Biochemist: The target is a bacterial dUTP diphosphatase. Which part of its surface does this 94-residue minibinder cover?

Target sequence: MIRYSKVRDVKDIERGTPKSAGLDFFVPNDVMTITLEGGERALIPSGIRAQIPEGHALIFFNKSGVGSKFGLDILACVVDEDYQGEIHLNVVNTGNDTVYIGPGMKLVQGVLIPVLYSKPMLVSDGELFTSETERGAGGFGSTNKEG

Starting binder: MSALERRVQRLGRRIVENAKRSGKEIVAAMKESGVSEERLERFREEVFEQHLKHLSRKFAPLGVDVRPAKDNEYLFINRDTGELLYRVENFSVN

Modelled complex:
Amino acid sequence: MIRYSKVRDVKDIERGTPKSAGLDFFVPNDVMTITLEGGERALIPSGIRAQIPEGHALIFFNKSGVGSKFGLDILACVVDEDYQGEIHLNVVNTGNDTVYIGPGMKLVQGVLIPVLYSKPMLVSDGELFTSETERGAGGFGSTNKEG
Amino acid sequence: MSALERRVQRLGRRIVENAKRSGKEIVAAMKESGVSEERLERFREEVFEQHLKHLSRKFAPLGVDVRPAKDNEYLFINRDTGELLYRVENFSVN
């Protein structure tokens, strides 16, 4: 369960189907029309504040229909569990045609993802692996050997 | 017809057609979300004004001023000569 509140006149966040990975986020009704040319971006208030469950982050992705139909994509947006402000959605027009963004539009989806808060530990390269796997270093570095 | 006039007409028509298509989909979304008729009309006004700003920005490097006229018209005018290059009549989104 994710608890949320609305700080603007906006449609409730919802799943498109019970098994949809993401919650749909909509453009609030008080947002002025925004026009984006190709390559332009906008930061759009969502009208939503959310209580992110402990050990999770809310990560935003484009909607497949919105992305493929208009070329509108989300610039990477991670909402950490300790963020308590209004969620803002950073979008970019990756297409060539003008895109309009306005009230009621289904803009992006947010996926609640469990995260591990692993501490990074620097070690010497010679001590990084205690044994060698069959793959070793063979999957990276050069595509010459990947045939 | 001059090369500029031809270019302005082609580009202007394409931009306007795309704007009408995009605006129609937003109007459909607004109706689905229960937005009042008053807010819908305000959206149409906003689109006209925003689209005017967008057209002005797009055409200024070509030496073209884009001006509003009555009945939701856009006039595309050669900045240097005052010549009317292109006209969009009755712009509206539904």

Structural biologist: Its first two helices lie across a patch of loops and short strands, chiefly the target's Asn29 to Glu37 and Asp97 to Gly104, with helical Lys69 and Phe70 alongside. All structures and binding effects here are computed predictions, with no laboratory measurement behind them.

Biochemist: After His54Ala, how well does the binder bind?

Structural biologist: Probably about as well as before. His54, on the second helix, hydrogen bonds to the target's Glu37 and Thr98, whereas alanine only grazes them. Those bonds apparently add little, perhaps because water can replace them.

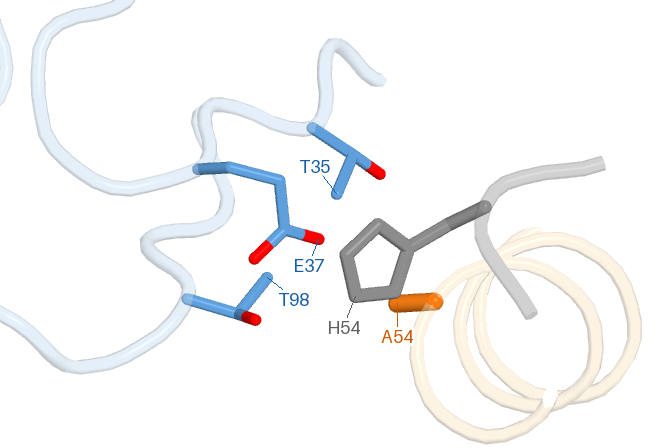
His54Ala near target Thr35, Glu37 and Thr98, with the old side chain gray, the new one orange and target residues blue. Each close-up shows one of several predicted models, with close polar atoms joined by dashes; the text goes by what most predictions agree on, which may be fewer bonds.

Biochemist: What would you expect from Ala29Val+Val35Arg+Glu46Asp+His54Phe?

Structural biologist: Likely weaker binding, and no reliable docked structure emerges. Originally, binder Ala29 rests against target Gly104, loop residue Val35 skims target Asn29, and Glu46 hydrogen bonds to target Thr33. Aspartate may fall short of that partner, but any of the replacements could be responsible.

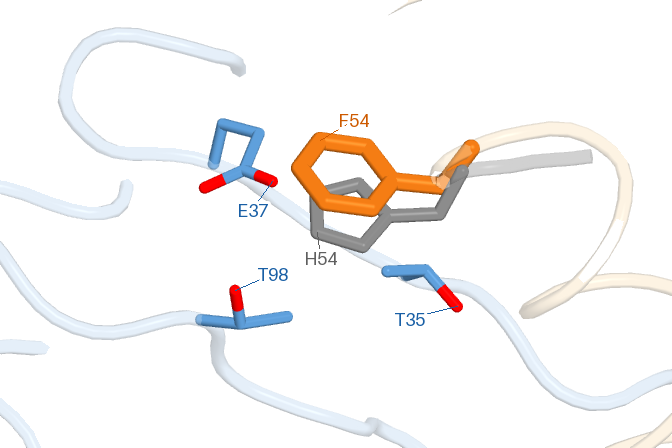
His54Phe near target Thr35, Glu37 and Thr98, with the variant laid onto the earlier design's pose.

Biochemist: Tell me whether Arg39Lys affects binding.

Structural biologist: It seems to: predicted binding weakens, and the binder's placement becomes uncertain. Arg39, on the second helix, hydrogen bonds to the backbone of target Asn29 and Val31. Lysine keeps the charge, but its single amino group may be unable to bridge them. Evidently charge alone isn't enough.

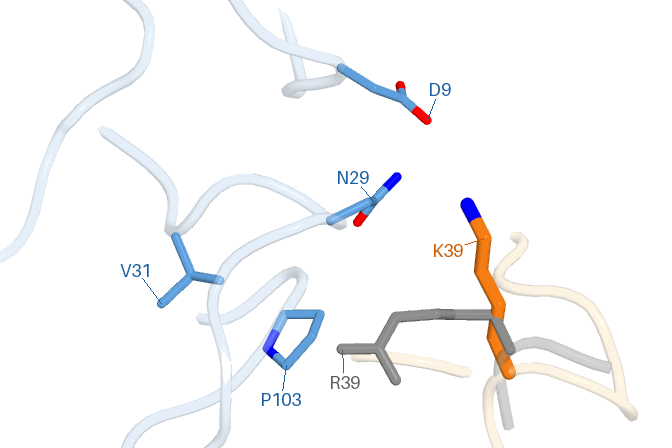
Arg39Lys near target Asn29, Val31 and Pro103.

Biochemist: Which way does Ser33Pro+Val35Ala+Arg39Ile+Phe43Trp shift affinity?

Structural biologist: Downward, by prediction, with no dependable pose. Proline could distort the end of the first helix, isoleucine cannot make Arg39's hydrogen bonds, and tryptophan may crowd the space Phe43 fills against target Thr33 and Pro103. These possibilities can't be separated.

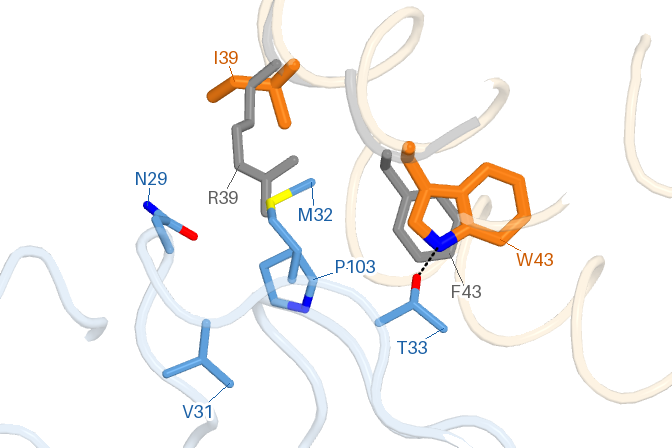
Phe43Trp and Arg39Ile near target Asn29, Val31, Thr33 and Pro103.

Biochemist: How does Ile26Val alter recognition of the target?

Structural biologist: Predicted recognition improves greatly, and this becomes the working design. Valine, on the first helix, keeps isoleucine's contacts with target Tyr100, Ile101 and Gly102 and adds Met105. Binder Met30 gains a backbone hydrogen bond with target Pro103, and Phe43 reaches Tyr100, although Ala19 and His51 lose their contacts with that tyrosine. I infer that removing a methylene lets the helix settle more snugly.

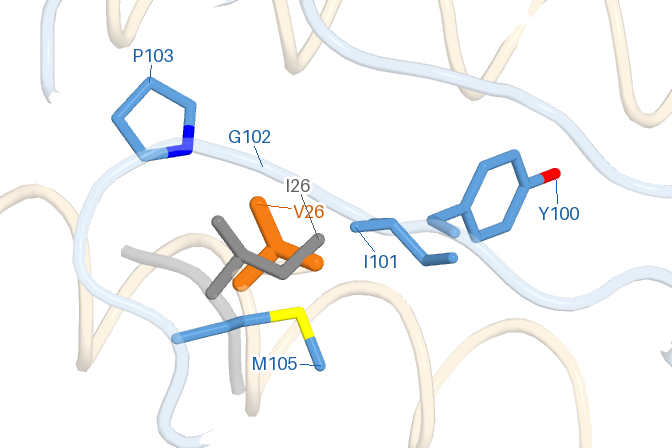
Ile26Val beside target Tyr100, Ile101, Gly102 and Met105.

Biochemist: Is His54Arg a neutral change?

Structural biologist: Yes, it's predicted to be neutral, so we keep histidine. Arginine forms a salt bridge with target Glu37 and still hydrogen bonds to Thr98. Ordering a long side chain and shedding its water may cost about what the ion pair returns.

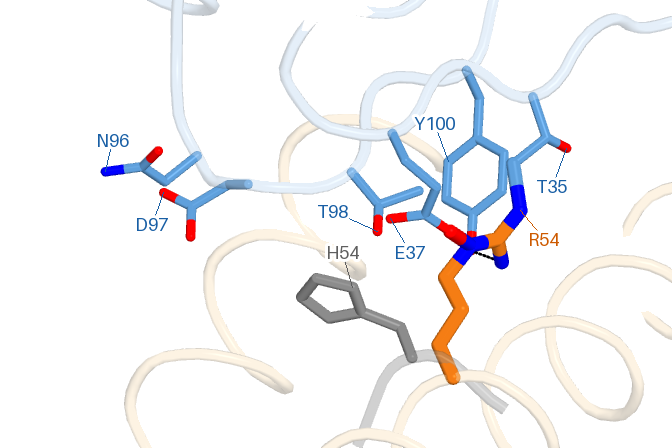
His54Arg beside target Glu37 and Thr98.

Biochemist: How well does it bind after Arg14His?

Structural biologist: Probably less well. In the working design, Arg14 on the first helix forms a salt bridge with target Asp97. The shorter, mostly uncharged histidine offers only a hydrogen bond, and binder Glu32 also loses its salt bridge to target Lys11. Weaker electrostatic attraction is a plausible cause.

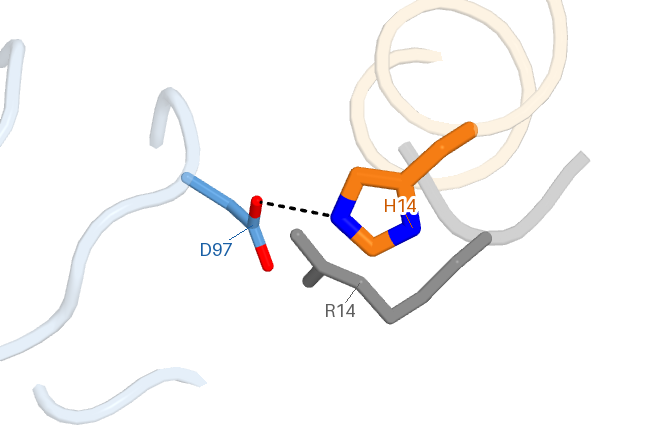
Arg14His beside target Asp97.

Biochemist: What should I expect from Ser22Val+Glu25Tyr+Met30Thr+Ser33Asn?

Structural biologist: Expect much weaker binding. All lie on the first helix. Val22 cannot make serine's hydrogen bond to the target's Tyr100 backbone, Tyr25 gives up the salt bridge with target Lys69, and Val26 loses touch with Tyr100 and Ile101. Asn33 gains contacts with target Lys11, Phe26 and Gly104, but these may not repay a poorer central fit. No single replacement is isolated.

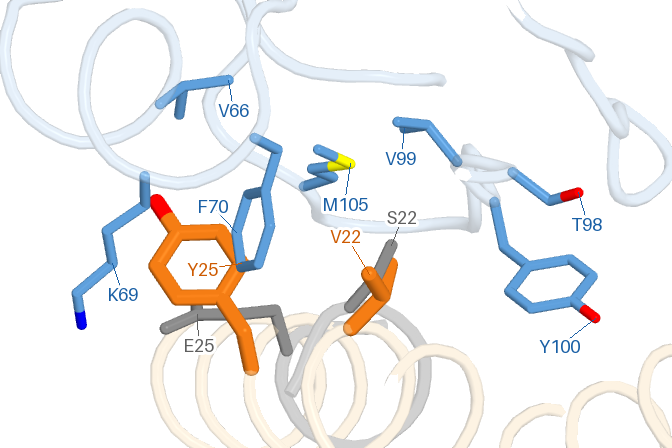
Ser22Val and Glu25Tyr near target Val66, Lys69, Phe70 and Tyr100.

Biochemist: Does Ser22Glu+Ala29Ile+Glu46Ser+His54Lys affect binding?

Structural biologist: It seems to: predicted binding weakens sharply, leaving no trustworthy pose. Glutamate puts bulk and charge where Ser22 meets the target's Tyr100 backbone, while Ser46 is probably too short to reach target Thr33. Either could matter, as could the other replacements.

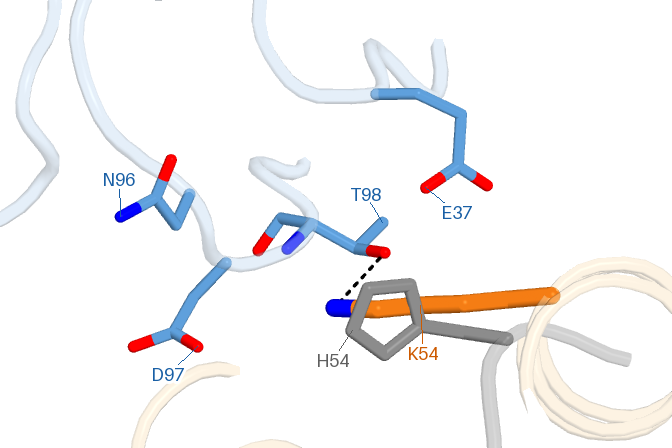
His54Lys near target Glu37, Asp97 and Thr98.

Biochemist: Predict the direction in which Val16Thr+Glu25Leu+Glu38Ala+Arg39Leu shifts affinity.

Structural biologist: Upward; affinity likely rises, and this is now the working design. Leu25 gives up the salt bridge to target Lys69 but stays against Phe70. Leu39 exchanges arginine's backbone hydrogen bonds for packing against target Asn29 and Pro103, so those bonds aren't indispensable to that position. Binder positions 16 and 38 make no lasting target contact before or after. Elsewhere, Ala19 and Ser22 nestle against target Tyr100, and Arg21 takes over from Arg14 in pairing with Asp97. Burying more nonpolar surface may help, but the credit belongs to the whole set.

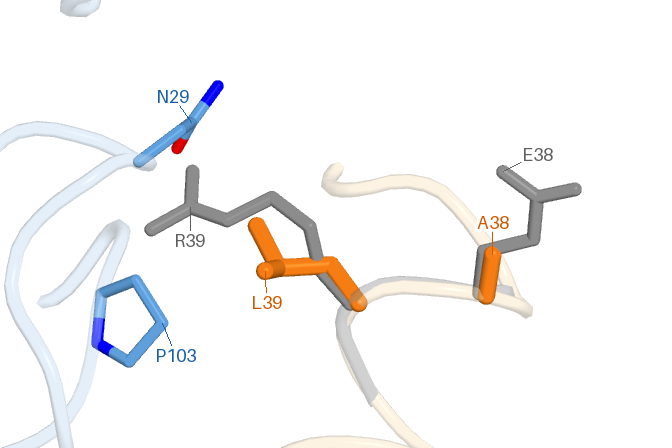
Arg39Leu and Glu38Ala with target Asn29 and Pro103, the old binder laid onto the new pose.

Biochemist: How does Ser33Ala alter recognition?

Structural biologist: Recognition is predicted to worsen. In the working design, Ser33 at the end of the first helix hydrogen bonds to the backbone of target Gly104. Alanine still touches that glycine but lacks the hydroxyl, so the missing bond is the likely explanation.

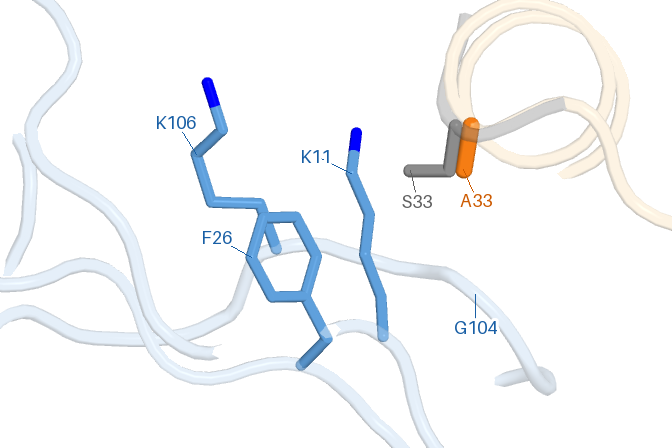
Ser33Ala near target Lys11, Phe26, Gly104 and Lys106.

Biochemist: Is Val26Arg neutral for binding?

Structural biologist: No, it's predicted to be severely detrimental, with no credible docking. Val26 sits among the target's Phe70, Tyr100 and Met105. A hydrophobic niche that seems to prefer valine even to isoleucine would hardly accommodate a long, charged side chain.

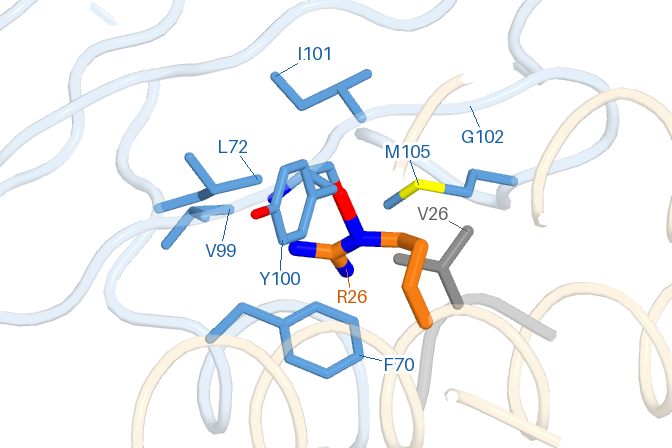
Val26Arg among target Phe70, Tyr100, Ile101 and Met105.

Biochemist: After Met30Lys+Phe43Asn+His54Ala+Arg57Gln, how well does it bind?

Structural biologist: Probably far less well, and its position can't be pinned down. Met30 normally covers target Pro103, Phe43 lies against Thr33, Tyr100 and Gly102, and Arg57 pairs with Glu37. His54Ala was tolerated alone in the starting design, so I suspect the polar replacements at 30 and 43, though losing both partners of Glu37 could contribute.

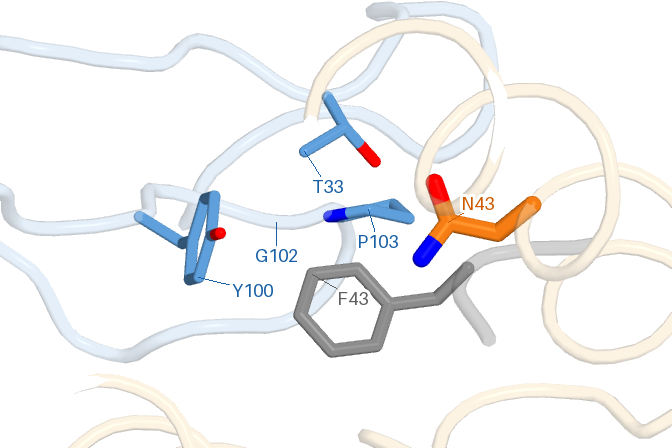
Phe43Asn near target Thr33, Tyr100, Gly102 and Pro103, with the variant laid onto the earlier design's pose.

Biochemist: What would you expect from His54Arg in the present working design?

Structural biologist: Expect roughly unchanged binding, so histidine stays. Arginine again turns a hydrogen bond with target Glu37 into a salt bridge and keeps the bond to Thr98. Binder Arg57 already pairs with that glutamate, which may limit the value of another positive charge.

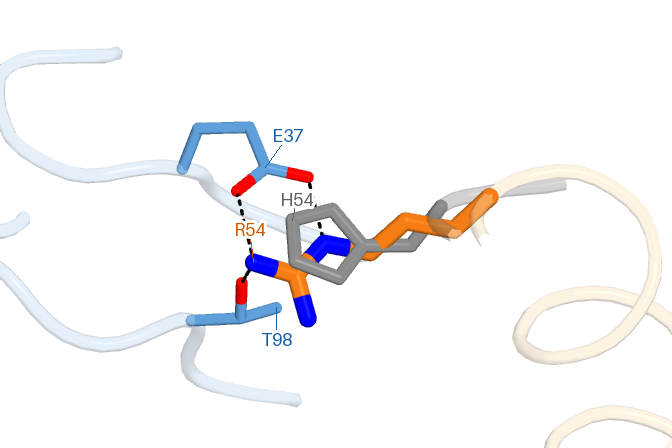
His54Arg beside target Glu37 and Thr98.

Biochemist: Tell me whether Lys53Ala affects binding.

Structural biologist: It doesn't appear to in the prediction, and we retain lysine. Neither side chain at this second-helix position holds a contact with the target. Neighbouring His54 loses its hydrogen bond to target Glu37 and leans against Thr98, apparently at no net cost.

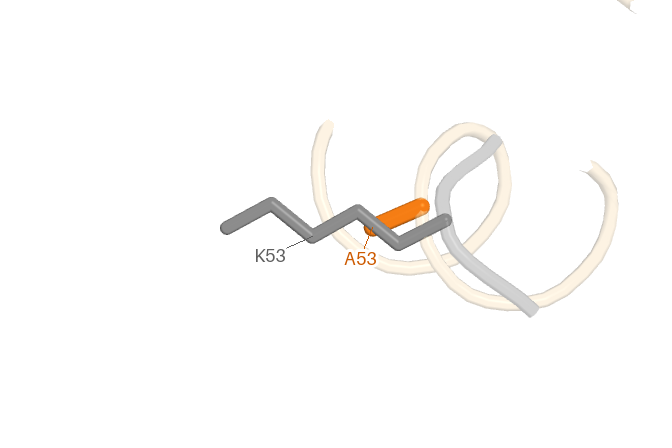
Lys53Ala, with no target residue close enough to be drawn.

Biochemist: Which way does Ala29Leu move affinity?

Structural biologist: Neither way; affinity is likely unchanged, and alanine stays. Ala29 only brushes target Gly104 and Met105, whereas leucine reaches from the first helix to lie against Phe70 and Met105. Binder Glu32 also gains a salt bridge with target Lys106. There is evidently room here, but the contacts don't explain why filling it brings no benefit.

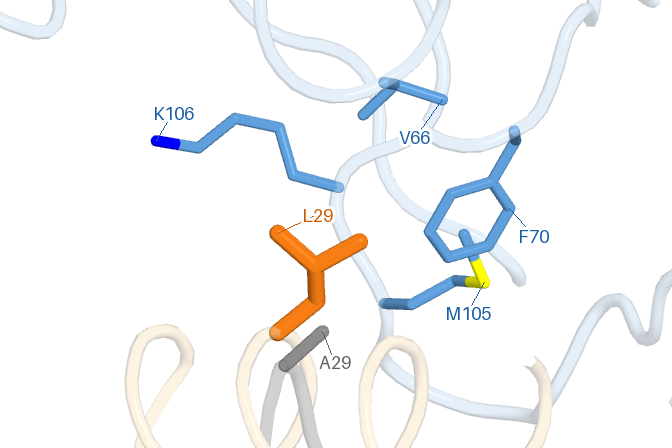
Ala29Leu near target Val66, Phe70, Met105 and Lys106.

Biochemist: How does Leu25Tyr+Ala29Phe+Phe43Tyr+Arg57Met alter recognition?

Structural biologist: Predicted recognition worsens markedly. Tyr25 spreads over target Val66, Lys69 and Phe70, and Phe29 meets Met105 and Lys106, but binder Val26 loses Phe70. Tyr43 lacks phenylalanine's contact with target Tyr100. Met57 abandons target Glu37, and the salt bridge from Arg21 to Asp97 disappears too. The added bulk may unseat the helices, though I can't assign the loss to one replacement.

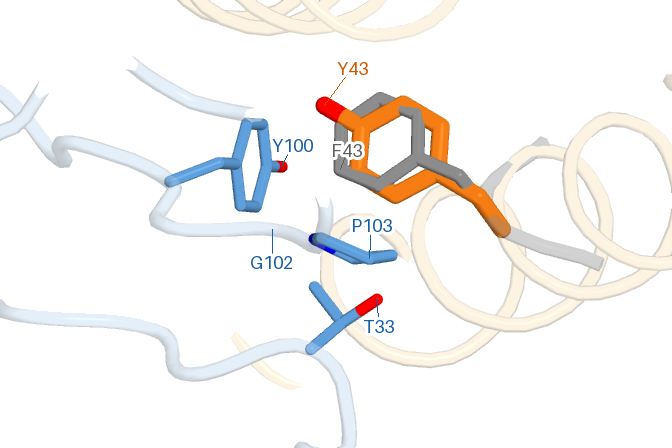
Phe43Tyr near target Thr33, Tyr100, Gly102 and Pro103.

Biochemist: Which design comes out best overall?

Structural biologist: The one carrying Val16Thr+Glu25Leu+Ile26Val+Glu38Ala+Arg39Leu. It is predicted to bind far better than the starting design, and its interface is modelled with confidence.

Final binder: MSALERRVQRLGRRITENAKRSGKLVVAAMKESGVSEALLERFREEVFEQHLKHLSRKFAPLGVDVRPAKDNEYLFINRDTGELLYRVENFSVN

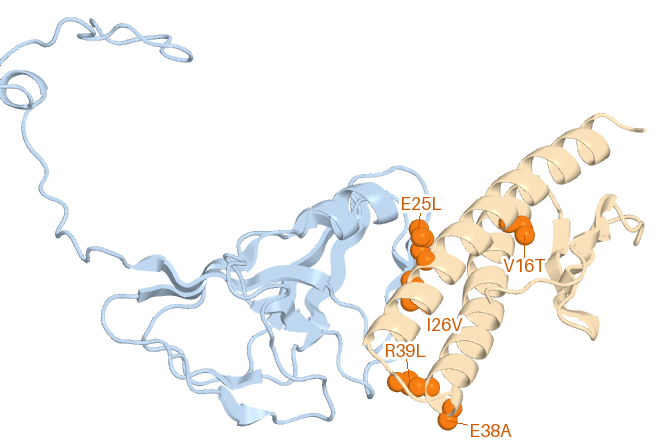
The whole final complex, with the target pale blue, the binder pale orange and side chains that differ from the start as orange spheres.

Biochemist: So what does this target want from a binder?

Structural biologist: The predictions favor a close-fitting hydrophobic centre over the target's Phe70 and Tyr100 to Met105. The clearest preference is valine at binder position 26. Around it, the best design has Leu25 against Phe70, Met30 and Leu39 against Pro103, and Phe43 against Tyr100, although those positions' nonpolar residues were only ever tested in combinations.

They also favor well-placed polar groups, particularly the Ser33 hydroxyl at the target's Gly104 backbone and, apparently, an arginine within reach of Asp97. In the final model, binder Ser22 hydrogen bonds to the Tyr100 backbone, Arg42 to the backbone of target Asn29 and Val31, and Glu46 to target Thr33, while Arg57 pairs with Glu37. Their individual worth is untested.

Binder positions 53 and 54 look tolerant, and 29 accepts leucine, but extra contacts at 29 or 54 bring no predicted gain. The predictions argue against a long, charged residue at 26, removing the hydroxyl at 33, or treating lysine as equivalent to arginine at 39. More tentatively, they discourage making the hydrophobic centre polar or crowding it with several larger aromatic side chains.